# Design review: a minibinder for a DUF2833 domain-containing protein

The target was a DUF2833 domain-containing protein from the Rhizobium/Agrobacterium group.

Target sequence: MKRKPPPSTTRLEVRPSVPDDVTYLAPRLRMADLESLVACASPSAEVSLARGLQHSDICLTALDDEGLPVVMFGTVPYRQDSTVGNLWFLSADDLRTDAERLTATANHHVEIFHGKYPILSSFMDCRDRSRERMLQRCGFDFGKIAKSPSGHNFQEAFKIRSAACVIQ

Starting binder sequence: MKLSKEEMKKLARKAFKEMNSAYEIYDFLAKKIGKEVAYELMAFLFKEAGYKELAENEEVLDELVEKFLKEYEKNQ

Folding the sequences together gives this model.
């Protein structure tokens, strides 16, 4: 039976990351992600993605309609305290994947990550307006601005799980 | 919880004035009032207001801390 492509608001397919995703995605990162990595003194996109795969307790790859990696993302425990997870995303410069699908995918998985981390925190490069909009649409709040080693402004984006408060 | 209402307000004001991230606010509060109460307080505060308002408006922060404490004690 033949399947039609999903509508533009359908979430991307997501699976656990594999090492080949690093090799595929590293030369294809969007400029904003490359600039953010340079601002944080990363040696390269490949090293950053490999470290993400190695150190994340959850590391996922979002796929385009042809099954090719377009985002690697996940969580790293902030410390031994399992209450806070450090959320990260690194995305391809993929003109075929629109912002609505990316946001829907991110929002879905942020809610899954809240199953493990009541608090999600991510520092984003203030120059990256598309990432800012995506996080705003996922319900993130924005905190203080700090400087990277190269002097660029980064801002904490964070989300606190609101469901299941003992105050009901 | 052993802190008075006024002690809790002072603690929250210190957290939002002096800490540099949501992680640091949580960690600071958790060391003083325990992980569960710290998380519940933060979840309540950020449900009711945004970071900017909580950090810049002590009157709003005080009111929300007081409201949290009334609801928290009622549910104990």
């Amino acid at each position: 039976m033949k399947r039609k492509p999903p509508p533009s608001t359908t979430r991307l397919e997501v699976r656990p990351s594999v090492p080949d995703d690093v090799t595929y995605l590293a030369p294809r990162l969007r400029m904003a992600d490359l600039e953010s990595l340079v601002a944080c003194a990363s040696p390269s996109a490949e090293v950053s993605l490999a470290r993400g795969l190695q150190h994340s307790d959850i590391c996922l790859t979002a796929l385009d309609d042809e099954g090719l990696p377009v985002v690697m993302f996940g969580t790293v425990p902030y410390r031994q305290d399992s209450t806070v997870g450090n959320l990260w995303f690194l995305s391809a410069d993929d003109l075929r994947t629109d912002a609505e699908r990316l946001t829907a995918t991110a929002n879905h998985h942020v809610e899954i990550f809240h199953g493990k981390y009541p608090i999600l925190s991510s520092f984003m490069d203030c120059r990256d307006r598309s990432r800012e909009r995506m996080l705003q649409r996922c319900g993130f709040d924005f905190g203080k601005i700090a400087k990277s080693p190269s002097g660029h402004n980064f801002q904490e984006a964070f989300k606190i799980r609101s469901a299941a408060c003992v105050i009901q | 919880m052993k802190l008075s209402k006024e002690e809790m307000k002072k603690l929250a004001r210190k957290a939002f004035k002096e800490m540099n991230s949501a992680y640091e606010i949580y960690d600071f509060l958790a060391k003083k009032i325990g992980k569960e109460v710290a998380y519940e307080l933060m979840a309540f505060l950020f449900k009711e207001a945004g970071y900017k308002e909580l950090a810049e408006n002590e009157e709003v922060l005080d009111e929300l801390v007081e409201k949290f404490l009334k609801e928290y004690e009622k549910n104990q």

All structures, and the effect of every change, were predicted by computation rather than measured.

## The K144 edge and the target's C-terminal tail

Relative to the starting design, the first reference, N20K greatly weakened the predicted association. Binder N20, in a loop, had hydrogen-bonded to target K144, and the variant could not be placed reliably. Repulsion between the two lysines may have contributed in this setting.

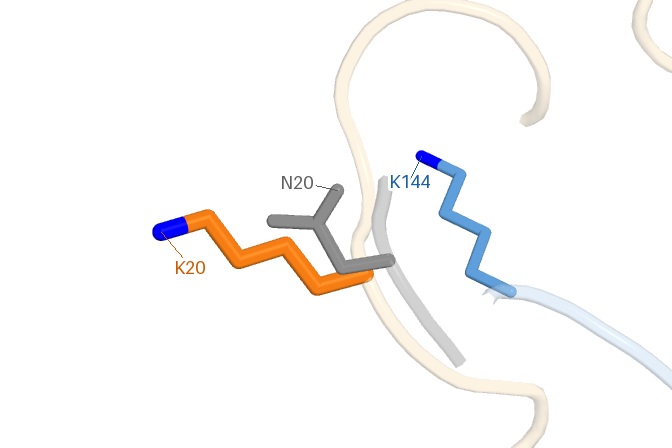
N20K beside target K144, with the old side chain gray, the new one orange and the target blue. In every panel, a dashed line is a polar contact in that particular model; the text counts only contacts that most of the models share.

When E40F and F68Y were introduced, the modelled complex was much weaker. Binder E40, on helix 3, had rested against target C165 and V166, while F68, on helix 5, had no consistent partner. No dependable binding arrangement emerged, and neither change could be singled out.

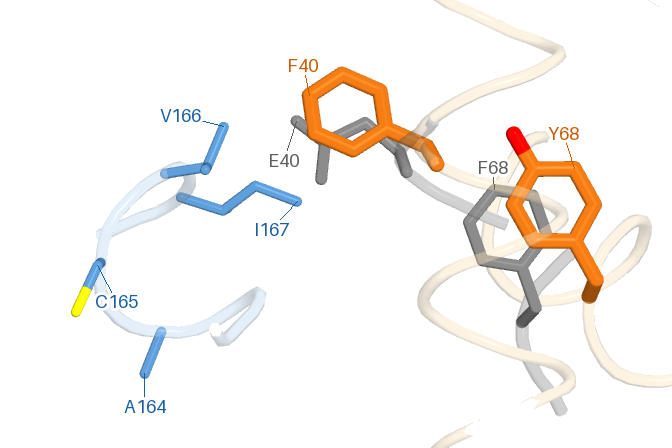
E40F and F68Y with target A164, C165, V166 and I167.

Introduced into the reference, E18D produced no net change in predicted binding. Both acids only grazed target K144 from binder helix 1, so side-chain length seemed to matter little here.

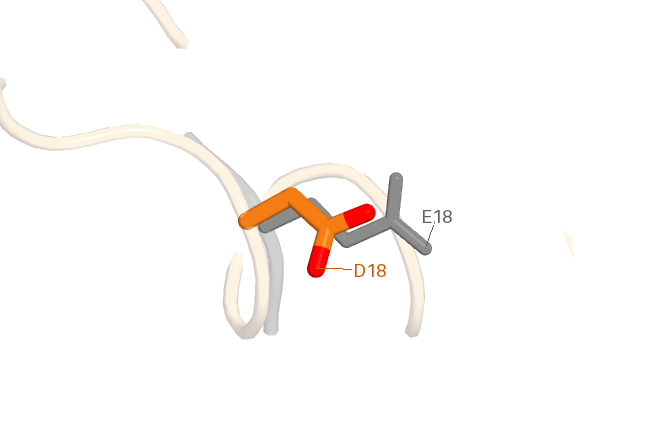
E18D, with no target residue near enough to be drawn.

Compared with the reference, F68N did not appreciably alter the computed association. Neither residue engaged the target steadily, and binder E40 lost its packing against target C165 and V166 at no evident cost.

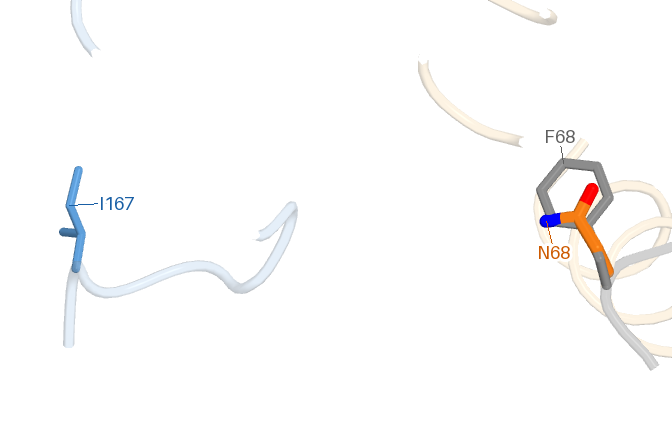
F68N with target I167.

With A43Y and E71Y in place, the predicted complex was far weaker and had no well-defined arrangement. Binder A43 had lain just within reach of target I160 and R161, while E71 on helix 5 made no lasting contact. A tyrosine at 43 may have crowded helix 3 against the target, though it was not tested alone.

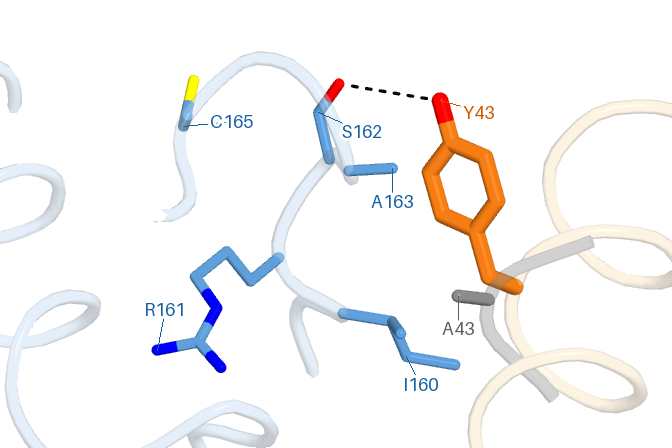
A43Y with target I160, R161, S162, A163 and C165.

## The strands around F158 and I160

In the reference, Y51L produced a loss in predicted binding. Binder Y51, on helix 4, had covered target G143, K144 and F158 and made a backbone hydrogen bond to D141. Leucine kept only G143 and F158, suggesting that a broad ring suited this surface better. The contacts from binder N20 to target K144 and binder E40 to target C165 also disappeared.

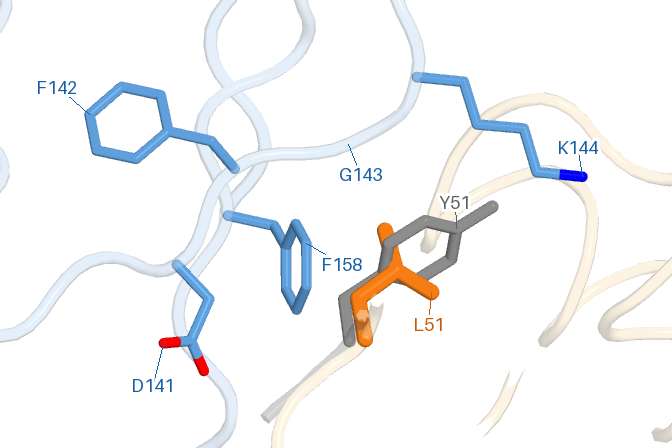
Y51L with target D141, G143, K144 and F158.

Relative to the reference, Y51W strengthened the predicted association, and this variant became the reference. Tryptophan retained the packing against target G143, K144 and F158, plausibly because glycine leaves room for a large, flat ring. The hydrogen bonds from binder positions 51 and 20 were lost, but helix 2 gained contacts: binder Y23 met target F123, binder Y26 met target V84, and binder D27 formed a salt bridge with target R79.

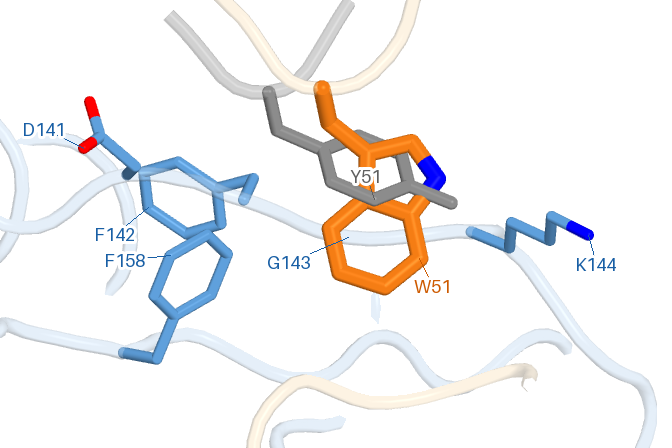
Y51W with target D141, G143, K144 and F158.

When A22N was introduced, the modelled complex was much weaker, with no trustworthy placement. Binder A22, on helix 2, had sat against target F158 while its backbone hydrogen-bonded to target E156. A polar amide was probably hard to bury at such close quarters.

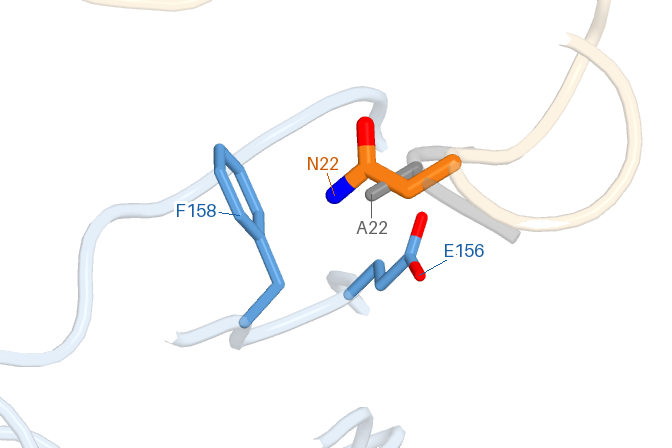
A22N with target E156 and F158.

Introduced into the reference, Y39E produced a large loss in predicted binding. From helix 3, binder Y39 had nestled among target P118, I160, R161 and A163 and hydrogen-bonded to the backbone of R161 and S162. Glutamate kept P118 and formed a salt bridge with R161, apparently a poor exchange for the ring and its hydroxyl.

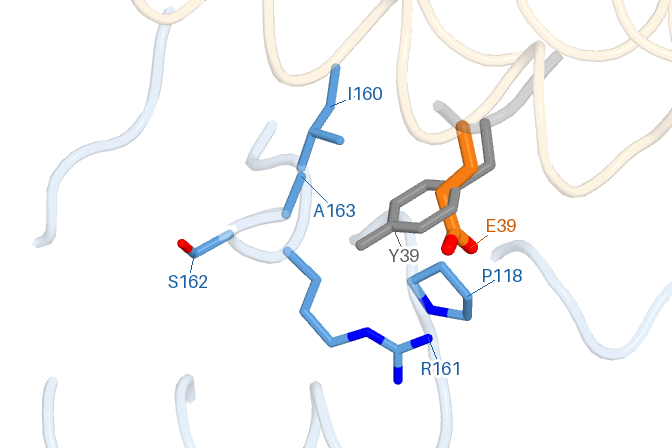
Y39E with target P118, I160, R161, S162 and A163.

Against the reference, F46V with K47Y sharply weakened the computed association. On helix 3, binder F46 had contacted target F158 and I160, and binder K47 had leaned on target I167. The variant's position was uncertain. Valine may have left a gap over the strand, but the two effects were not separated.

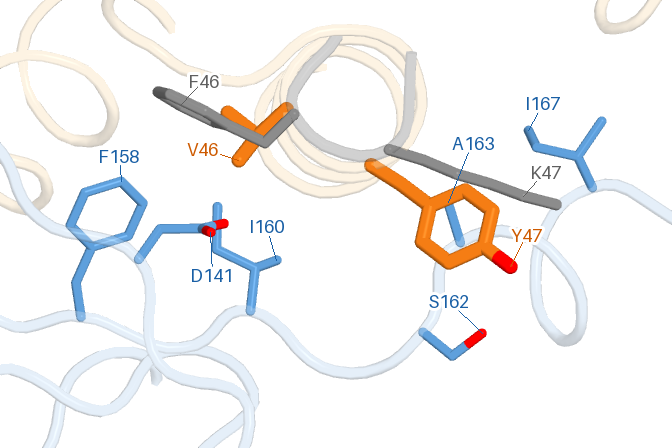
F46V and K47Y with target D141, F158, I160 and I167.

## Binder helix 2 and its surroundings

When Y23P was introduced, the predicted complex was much tighter, and the change was carried forward with Y51W. Proline kept the tyrosine's contacts with target Y78 and V84 and traded F123 for S121. That swap alone hardly explained so large a gain. Proline is often favorable at the start of a helix, and its compact ring may have steadied helix 2 against the target.

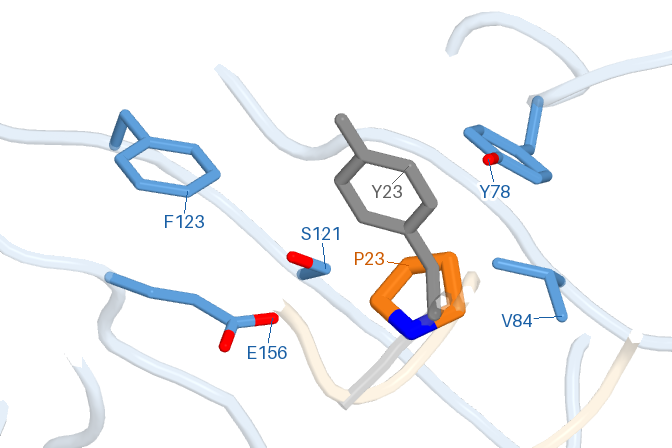
Y23P with target Y78, V84, S121 and F123.

In this new reference, Y26G produced a large loss in modelled binding. Binder Y26 had hydrogen-bonded to target T83 and lain across T83, V84 and I119, whereas glycine scarcely reached I119. Binder K35 and Y39 picked up contacts with target T83, but Y39 lost its hold on target I160 and the R161 backbone. Lost packing and a more flexible helix probably both mattered.

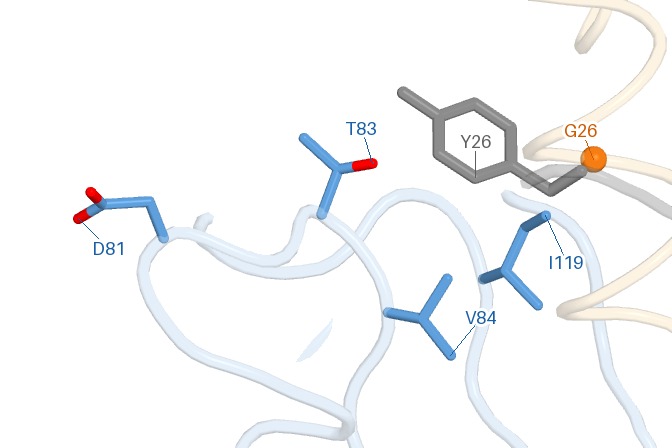
Y26G with target D81, T83, V84 and I119.

Relative to the reference, A22V with F46H strengthened the predicted association, and both were kept. Valine preserved alanine's interactions and added packing against target E156. Histidine stayed on target F158 and I160 and added a hydrogen bond to D141, which a phenylalanine side chain cannot make. Elsewhere, the backbone of binder F16 bonded to target K144, while binder M42 left target I160 and binder W51 left target G143. Either change, or both, could have supplied the gain.

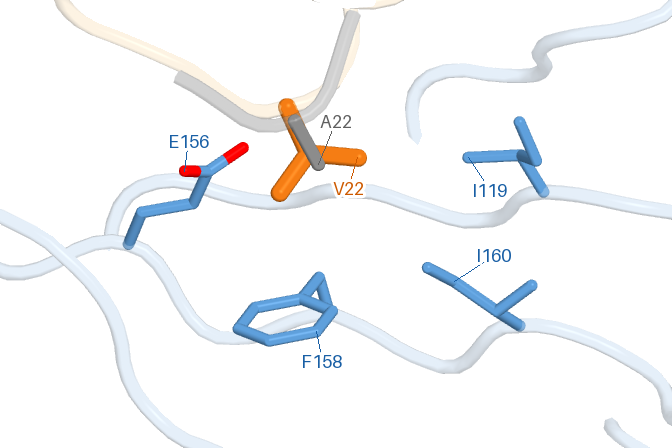
A22V with target I119, E156, F158 and I160.

When E24F was added to the updated reference, the computed complex was weaker. Binder E24 had only brushed target Y78, while phenylalanine packed against it, and binder K17 gained a backbone hydrogen bond to target K144. These added contacts did not explain the loss.

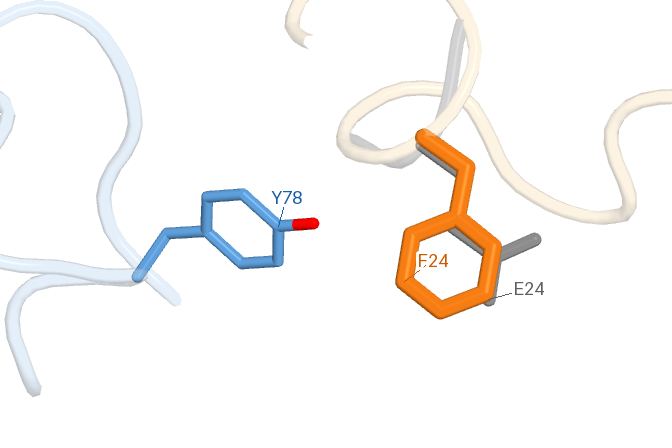
E24F with target Y78.

Introduced together, V22L and D27M produced a large loss in predicted binding. Leucine kept target F158 and the backbone bond to E156, but its other packing shifted from E156 to I119. Methionine stayed against target Y78 and gave up the salt bridge to R79, and binder F16 lost its bond to target K144. Excess bulk at 22, the missing charge at 27, or both may have been responsible.

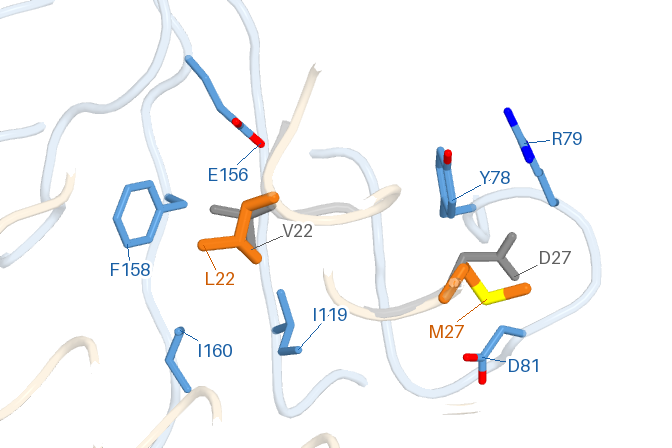
V22L and D27M with target Y78, R79, I119, E156 and F158.

Compared with the reference, P23K weakened the modelled association. Lysine retained target Y78, V84 and S121, reached F123 and hydrogen-bonded to N86, although binder F16 again lost its bond to target K144. As with tyrosine, the longer reach did not pay, which suggested that proline's compactness or rigidity was what counted.

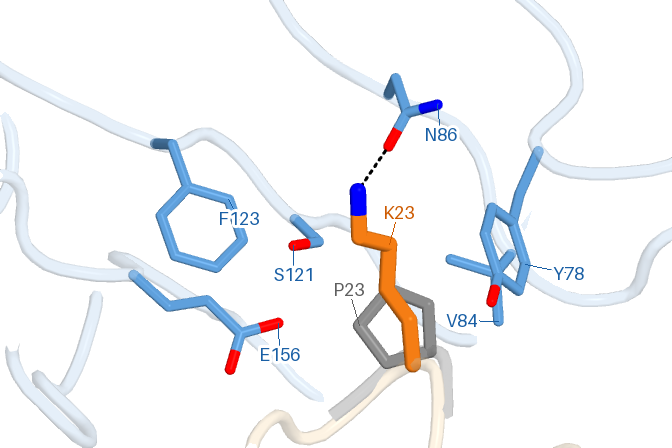
P23K with target Y78, V84, N86, S121 and F123.

When F16Y and K31R were introduced, the predicted complex was essentially no different, and the reference stood. On helix 1, the backbone bond from binder position 16 to target K144 faded to a glancing contact. Binder K31 had sat near the like charge of target R79, whereas arginine made no persistent contact. Binder H46 lost its bond to target D141 while binder W51 regained target G143 and K144, so gains and losses may have cancelled.

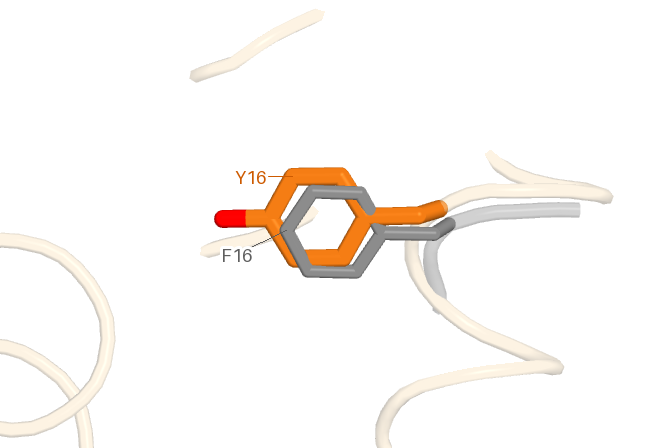
F16Y, with no target residue near enough to be drawn.

Introduced into the reference, N20K and Y26I produced a loss in expected binding. Binder position 20 now only skimmed target F123 and K144, whether asparagine or lysine. Isoleucine kept target I119 but lost V84 and both the packing and the hydrogen bond at T83. This pointed toward position 26, although N20K had been damaging alone in the starting design.

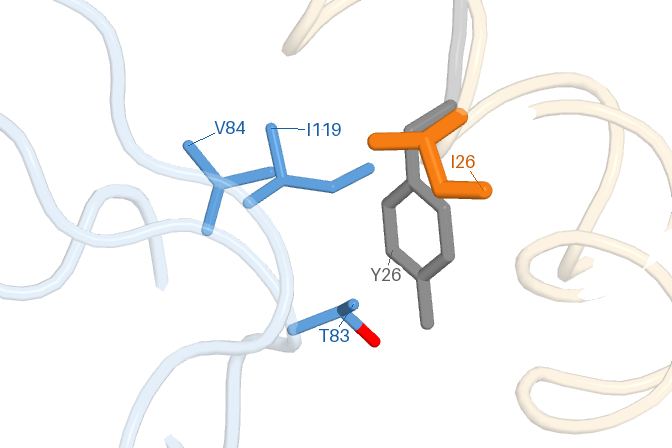
Y26I with target T83, V84 and I119.

## The interface as a whole

The best design carried A22V, Y23P, F46H and Y51W. It had a confidently modelled interface and was predicted to bind far better than the start.

Final binder sequence: MKLSKEEMKKLARKAFKEMNSVPEIYDFLAKKIGKEVAYELMAFLHKEAGWKELAENEEVLDELVEKFLKEYEKNQ

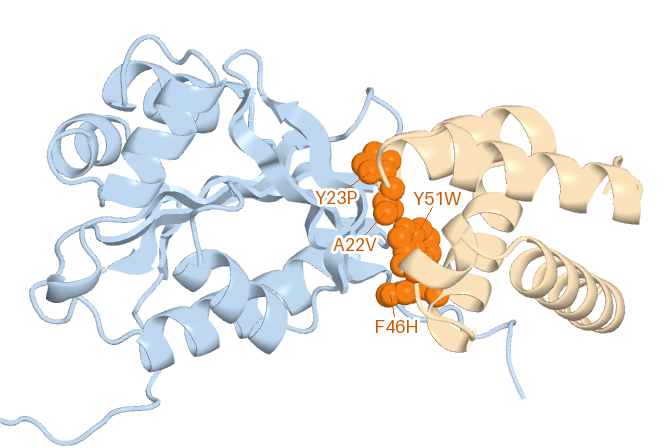
The final complex, with the target pale blue, the binder pale orange and the side chains that differ from the start as orange spheres.

The predictions favored compact residues at the start of binder helix 2: a small nonpolar side chain at 22 against target F158, and proline at 23 against target Y78, V84 and S121. They favored tyrosines at binder 26 and 39, each combining packing with hydrogen bonding, to target T83 and to the target backbone at R161 and S162 respectively. Over target F158 and I160 they preferred rings, with tryptophan at binder 51 and histidine at 46, the latter tested only alongside valine at 22. Binder D27 and K35 made salt bridges with target R79 and D81, though neither was changed alone.

The predictions disfavored asparagine at binder 22, lysine at 20, phenylalanine at 24 and removal of the rings at 26, 39 or 51. Aromatics at 40 or 43 and leucine at 22 also fared poorly, but only as members of pairs. Added contacts did not reliably improve predicted binding, which appeared to depend more on keeping the aromatic anchors and a close fit along helix 2.